User: The target is a WYL domain-containing protein from Eubacteriales.

Target sequence: MIDYVLRYSYKNKKPITLIYQKQLEVSQRRIKVIQLGDKMVQGYCYEKKAIRNFKTDHILAAFIPGLINTTYGKGDCNRPV

Starting minibinder: MSKKELMEELRRLADEMLEEAERSGRSPREKFPGNNLEAAIRTIVRSSSSPEEAIRLFRRFFELVLALQ

The two are predicted to dock like this:
Amino acid sequence: MIDYVLRYSYKNKKPITLIYQKQLEVSQRRIKVIQLGDKMVQGYCYEKKAIRNFKTDHILAAFIPGLINTTYGKGDCNRPV
Amino acid sequence: MSKKELMEELRRLADEMLEEAERSGRSPREKFPGNNLEAAIRTIVRSSSSPEEAIRLFRRFFELVLALQ
């Protein structure tokens, strides 16, 4: 389902949150996807304030902000206050 | 320890951490929609040079996801 979140960011030009592994470090990254490749994702990284490449198979999880409790569904967007 | 054995160990650790998070009221099911821990385990094991590193990286991954709003 990581692929769905990446495509959402690419299609809608909206930021998403990744949990990303680089070498021996796991960190949260906020990115806006610019290009989707087979093994690499290019995106603007808000933490680095720069365009960066992300290895697709090093993305441990991905989330649309405000929809973390959803399963990519429409129903959880209606959550009552 | 083999990579297969380490993956099994991380699966056991994940079960323990999910149970602990549930006991502490952190609602882990809401933080792991689709519950795709297997891919994360596979990536961490592939890239780790020791079981201790894999465990540390997995614990960090799990806590980052639980901390998301």
């Amino acid at each position: 389902m990581i692929d769905y979140v990446l495509r959402y960011s690419y299609k809608n030009k909206k930021p998403i949150t990744l949990i990303y592994q680089k070498q021996l470090e796991v960190s949260q990254r906020r990115i806006k996807v610019i290009q989707l490749g087979d093994k690499m994702v290019q995106g603007y990284c808000y933490e680095k304030k720069a365009i960066r490449n992300f290895k697709t198979d090093h993305i441990l999880a991905a989330f649309i902000p405000g929809l973390i409790n959803t399963t990519y569904g429409k129903g959880d967007c209606n959550r009552p206050v | 320890m083999s990579k297969k054995e380490l993956m099994e160990e991380l699966r056991r650790l994940a079960d323990e951490m999910l149970e602990e998070a549930e006991r502490s009221g952190r609602s882990p099911r809401e933080k792991f929609p689709g519950n795709n821990l297997e891919a994360a385990i596979r990536t961490i094991v592939r890239s780790s040079s020791s079981p201790e590193e894999a465990i540390r990286l997995f614990r960090r991954f799990f806590e980052l996801v639980l901390a998301l709003q």

All structures and outcomes here are computed predictions, with nothing measured in a lab.

What do the binder replacements L57A and L64I do in the first trial?

Advisor: They are predicted to diminish binding. On binder helix 3, L57 rests against target L24, E25 and V26, a patch that alanine hardly reaches. I64 keeps the leucine's partners, target I19, V26 and S27. Binder T43 and S47 also lose hydrogen bonds. The starting design remains the incumbent.

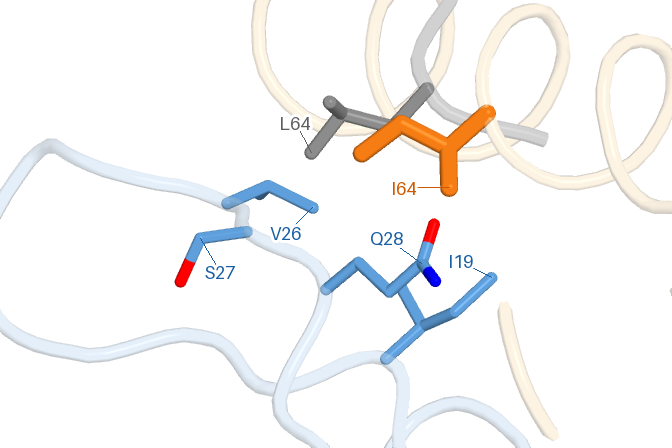
L64I beside target I19, V26 and S27, with the old side chain gray, the new one orange and target residues blue. Dashes in these pictures mark polar contacts in a single prediction; a bond that most other predictions lack is treated as absent in the text.

User: What about A40Q with F61W?

Advisor: The modelled interaction gets much weaker. Binder A40 and F61 both cover target L60, and larger residues may not fit there. The binder docks differently, with Q40 at target E25 and V26, and W61 at target Q21.

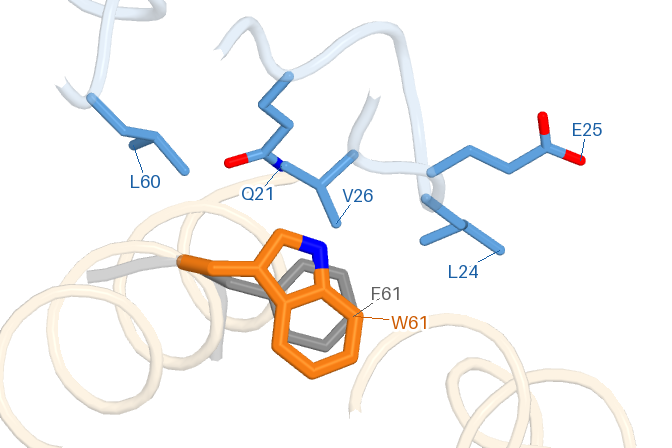
F61W with target Q21, V26 and L60, the old binder overlaid on the new pose.

User: And T43N with L57S?

Advisor: This is a predicted loss. N43 keeps the hydrogen bond to target D57's backbone but leaves target L60, while S57 largely vacates the target's L24 to V26 patch. Reduced nonpolar contact at either site could be responsible.

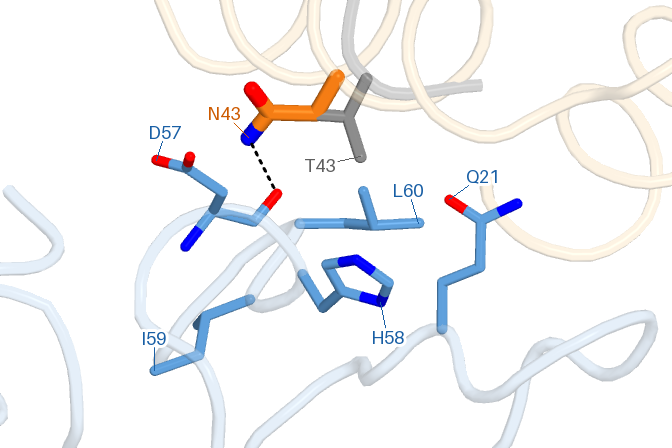
T43N near target D57, H58 and L60.

User: How do the loop replacements K31F and P33E fare?

Advisor: The design is far less likely to bind, by the model. Originally, K31 grazes target F63, I68 and N69, and P33 leans on target T71. The variant cannot be placed reliably, so its contacts offer no explanation.

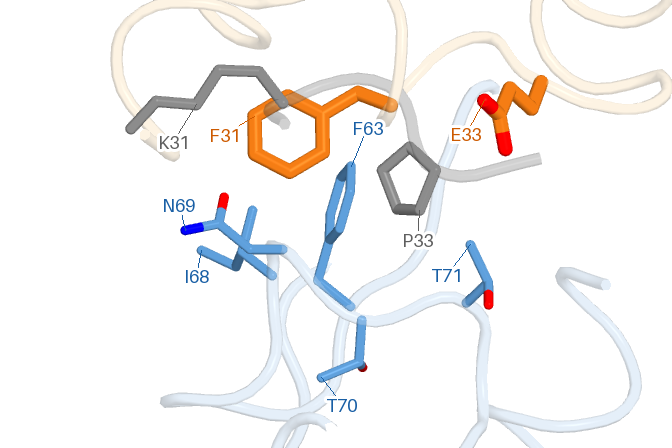
K31F and P33E overlaid on the earlier pose, near target F63, N69 and T71.

User: What happens with I44V and F61L?

Advisor: A large loss is predicted, with no dependable docking. Binder I44 and F61 both meet target L60, and F61 also meets target I19. Shrinking both probably leaves this hydrophobic patch underfilled.

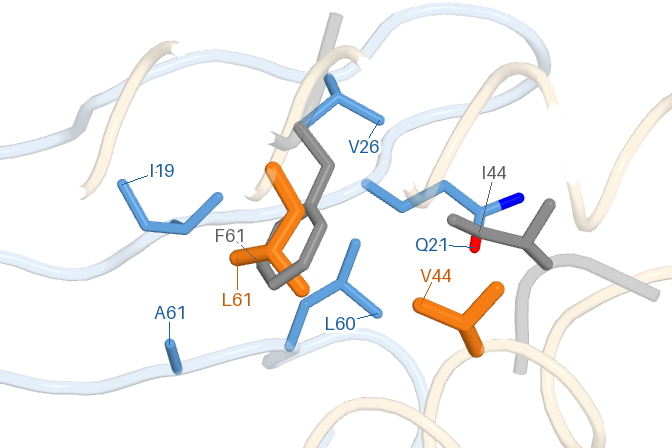
F61L and I44V with target I19, V26 and L60.

User: And L57D with L64F?

Advisor: These are predicted to diminish binding sharply, and the binder's placement becomes uncertain. Both leucines touch target V26. A carboxylate is costly to bury and a phenyl ring may crowd the site, but this trial cannot separate those possibilities.

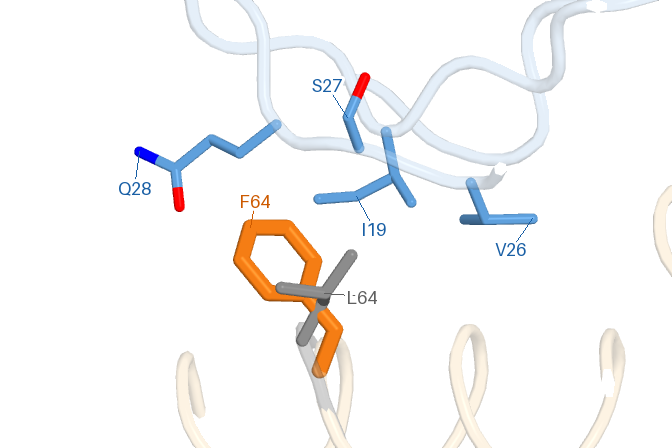
L64F overlaid on the earlier pose, beside target I19, V26 and S27.

User: What do P33A and L64R do?

Advisor: The modelled interaction gets weaker. A33 loses the proline's contact with target T71. In a different pose, R64 leaves target I19 and V26 to hydrogen bond with target Q21 and the D57 backbone, suggesting that charge suits the leucine's site poorly.

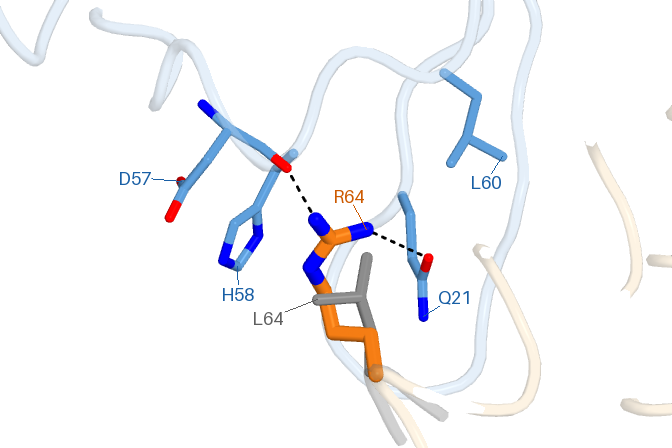
L64R with target Q21, D57 and H58, the old binder overlaid on the new pose.

User: How about E30Y with T43L?

Advisor: Predicted binding is about the same, so the incumbent stays. Y30 loses the glutamate's contact with target N69. L43, lacking a hydroxyl, drops the bond to target D57 but lies against target H58 and L60 in a shifted pose, which may compensate.

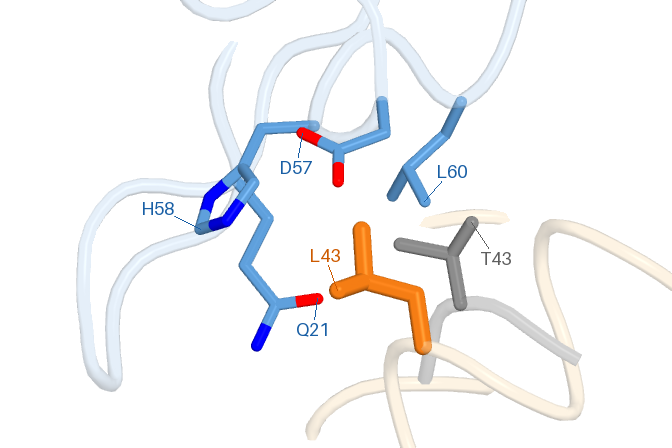
T43L beside target D57, H58 and L60.

User: What about N35H and N36M?

Advisor: The pair is predicted to boost binding and is carried forward. Neither helix 2 asparagine holds a lasting target contact. Now M36 nestles against target M1, I2 and A61, while H35 skims target M1. Binder F32 gains target A61, though binder V65 loses target F63. Added hydrophobic contact plausibly helps, but neither replacement is tested alone.

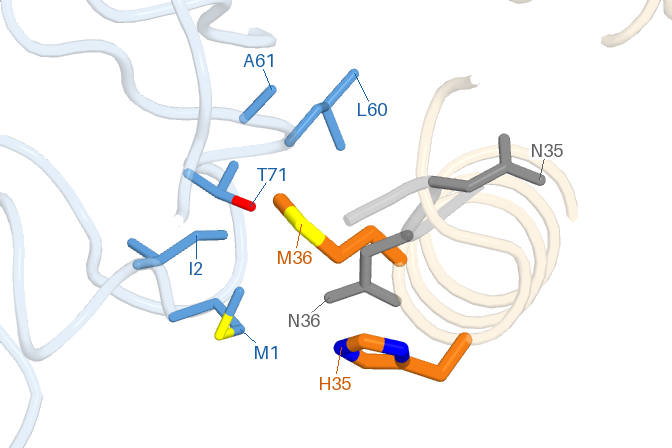
N36M and N35H near target M1, I2 and A61.

User: What does L64N do to this incumbent?

Advisor: It brings a large predicted loss. The leucine covers target I19 and V26 through Q28. Asparagine instead bonds to target Q21 and the D57 backbone, and the shifted binder loses contacts from R56 and L57. As with arginine, new hydrogen bonds apparently cannot replace nonpolar packing here.

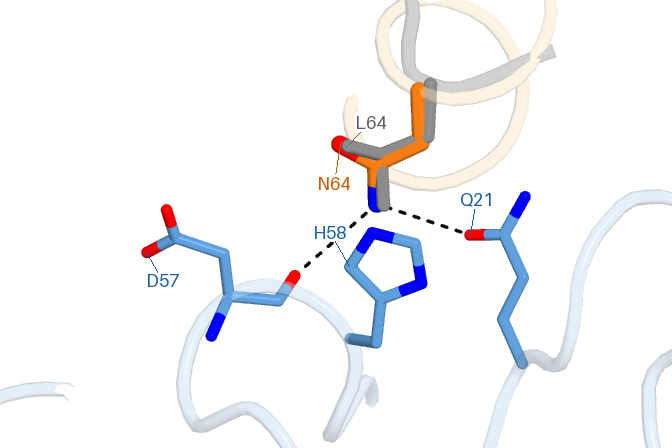
L64N with target Q21, D57 and H58, the old binder overlaid on the new pose.

User: And S47N with L57A?

Advisor: The modelled interaction gets stronger, and both join the incumbent. On helix 2, S47 bonds to target Q21, whereas the longer N47 reaches target D57's backbone and H58. The pose shifts: binder S48 takes over target Q21, binder R46 bonds to target D57's backbone, and binder M36 moves from target M1 and I2 to F63. A57 again makes little contact. Since L57A also appears in a losing pair, its effect may depend on its surroundings, or N47 may outweigh it.

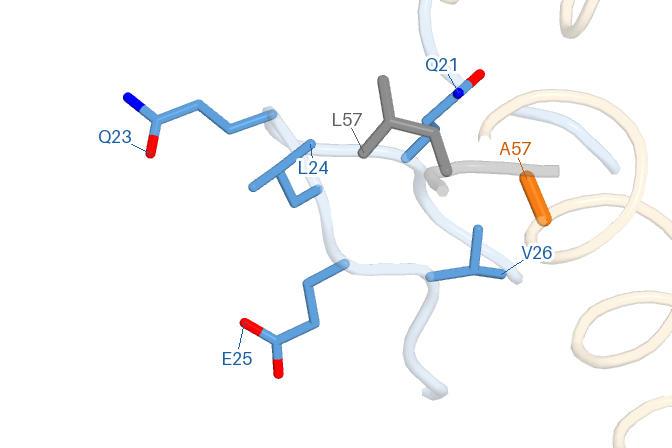
L57A near target Q21, L24 and V26.

User: How does A39H fare?

Advisor: The design is more likely to bind, by the model, and becomes the incumbent. This helix 2 alanine has no stable partner. As the pose adjusts, histidine reaches target I2 and L60 and hydrogen bonds to target I59's backbone. A ring with polar nitrogens seems well suited to nonpolar side chains beside an available backbone group.

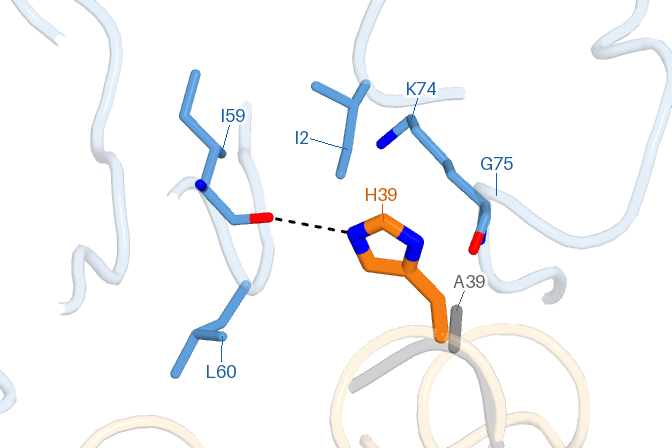
A39H with target I2, I59 and L60, the old binder overlaid on the new pose.

User: What about E38D?

Advisor: The prediction is essentially unchanged, and E38 stays. Neither acidic side chain engages the target consistently from this helix 2 position.

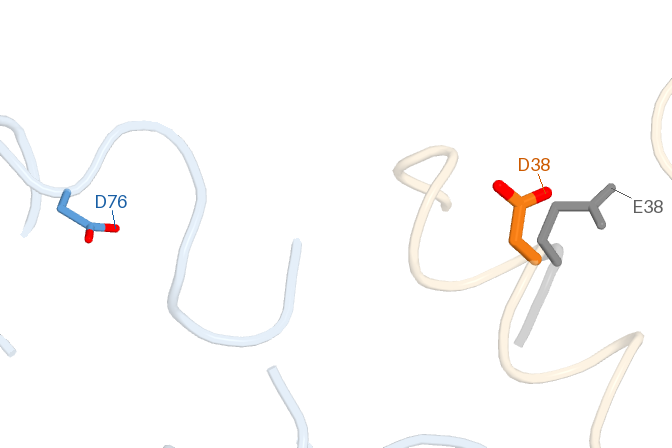
E38D with target D76.

User: And H35N with V65D?

Advisor: The modelled interaction gets far weaker. In the incumbent, H35 touches and hydrogen bonds to target D76, which N35 fails to hold. On helix 3, V65 meets target F63, and D65 puts a charge against target I19 and F63. Either the lost bond or the misplaced charge could account for the result.

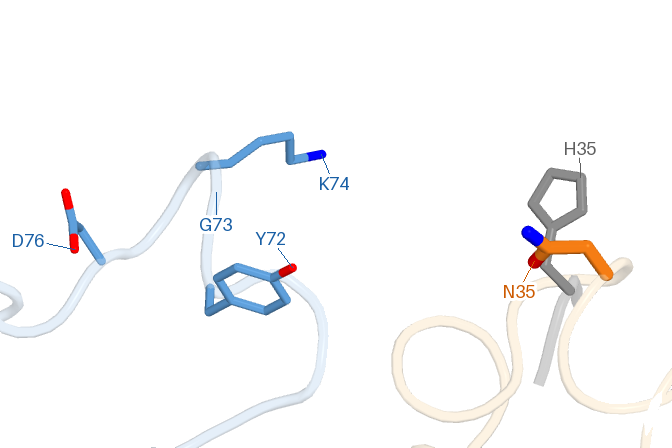
H35N near target K74 and D76.

User: What do N47S and F61A do?

Advisor: They are predicted to diminish binding. S47 gives up the asparagine's hold on target D57 and H58, and A61 only brushes target I19 and L60, which the phenyl ring covers. Both seem too short for their sites.

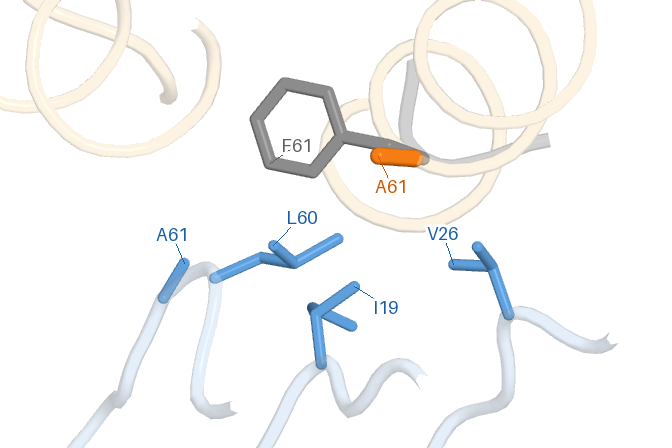
F61A beside target I19, V26 and L60.

User: How about R42I with R46I?

Advisor: Modelled binding holds level, and neither is kept. Binder position 42 has no persistent contact either way. I46 loses the arginine's bond to target D57's backbone, which appears dispensable, perhaps because binder N47 also bonds there.

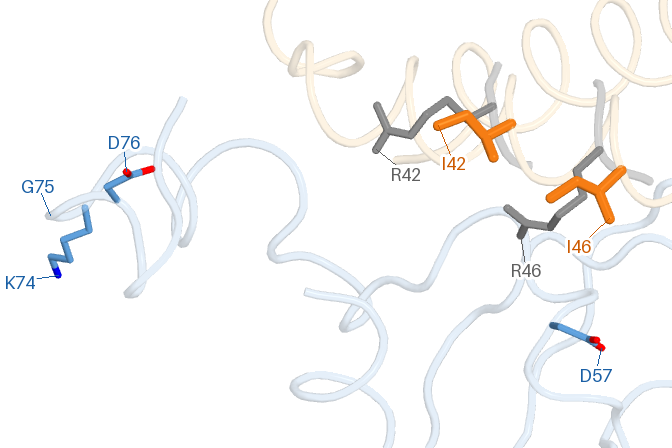
R42I and R46I with target D57 and D76.

User: And S27G with G34A?

Advisor: There is no clear predicted gain or loss, so the incumbent stands. Binder position 27, in a loop, and position 34, on helix 2, lack stable target contacts before and after.

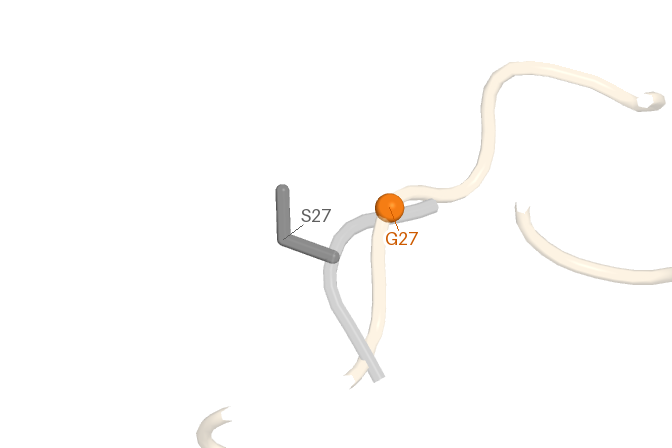
S27G, with no target residue close enough to draw.

User: Which design is best overall?

Advisor: The one carrying N35H, N36M, A39H, S47N and L57A. By the model, it is far more likely to bind than the start, and its interface is confidently predicted.

Its sequence: MSKKELMEELRRLADEMLEEAERSGRSPREKFPGHMLEHAIRTIVRNSSSPEEAIRAFRRFFELVLALQ

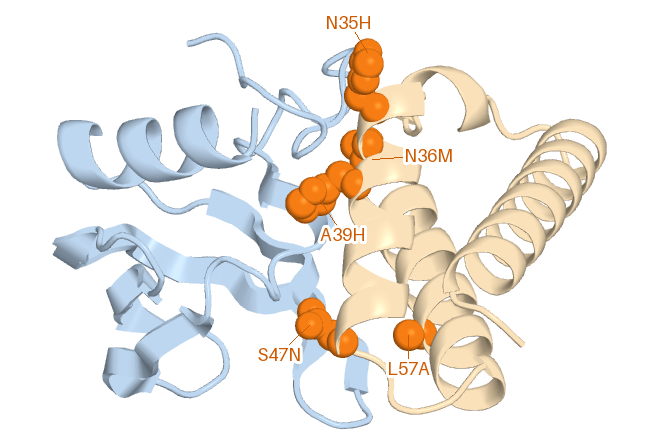
The final complex, target pale blue and binder pale orange, with side chains that differ from the start as orange spheres.

User: What does this target want from a binder?

Advisor: The predictions favor hydrophobic cover for target I19, V26, L60 and F63, supplied by binder M36, I44, F61, L64 and V65. The evidence is clearest for L64, since the others change only in pairs.

They also favor helix 2 side chains long enough to both pack and hydrogen bond: H39 at target I2, I59 and L60, N47 at target D57 and H58, and H35 at target D76. Of these, only H39 has an isolated predicted gain. Binder position 57 can be small alongside N47, and positions 27, 34, 38, 42 and 46 tolerate the replacements tried.

The predictions argue against polar or charged residues at binder positions 57, 64 and 65, shrinking I44 and F61 together, enlarging A40 and F61 together, and combining K31F with P33E in the loop.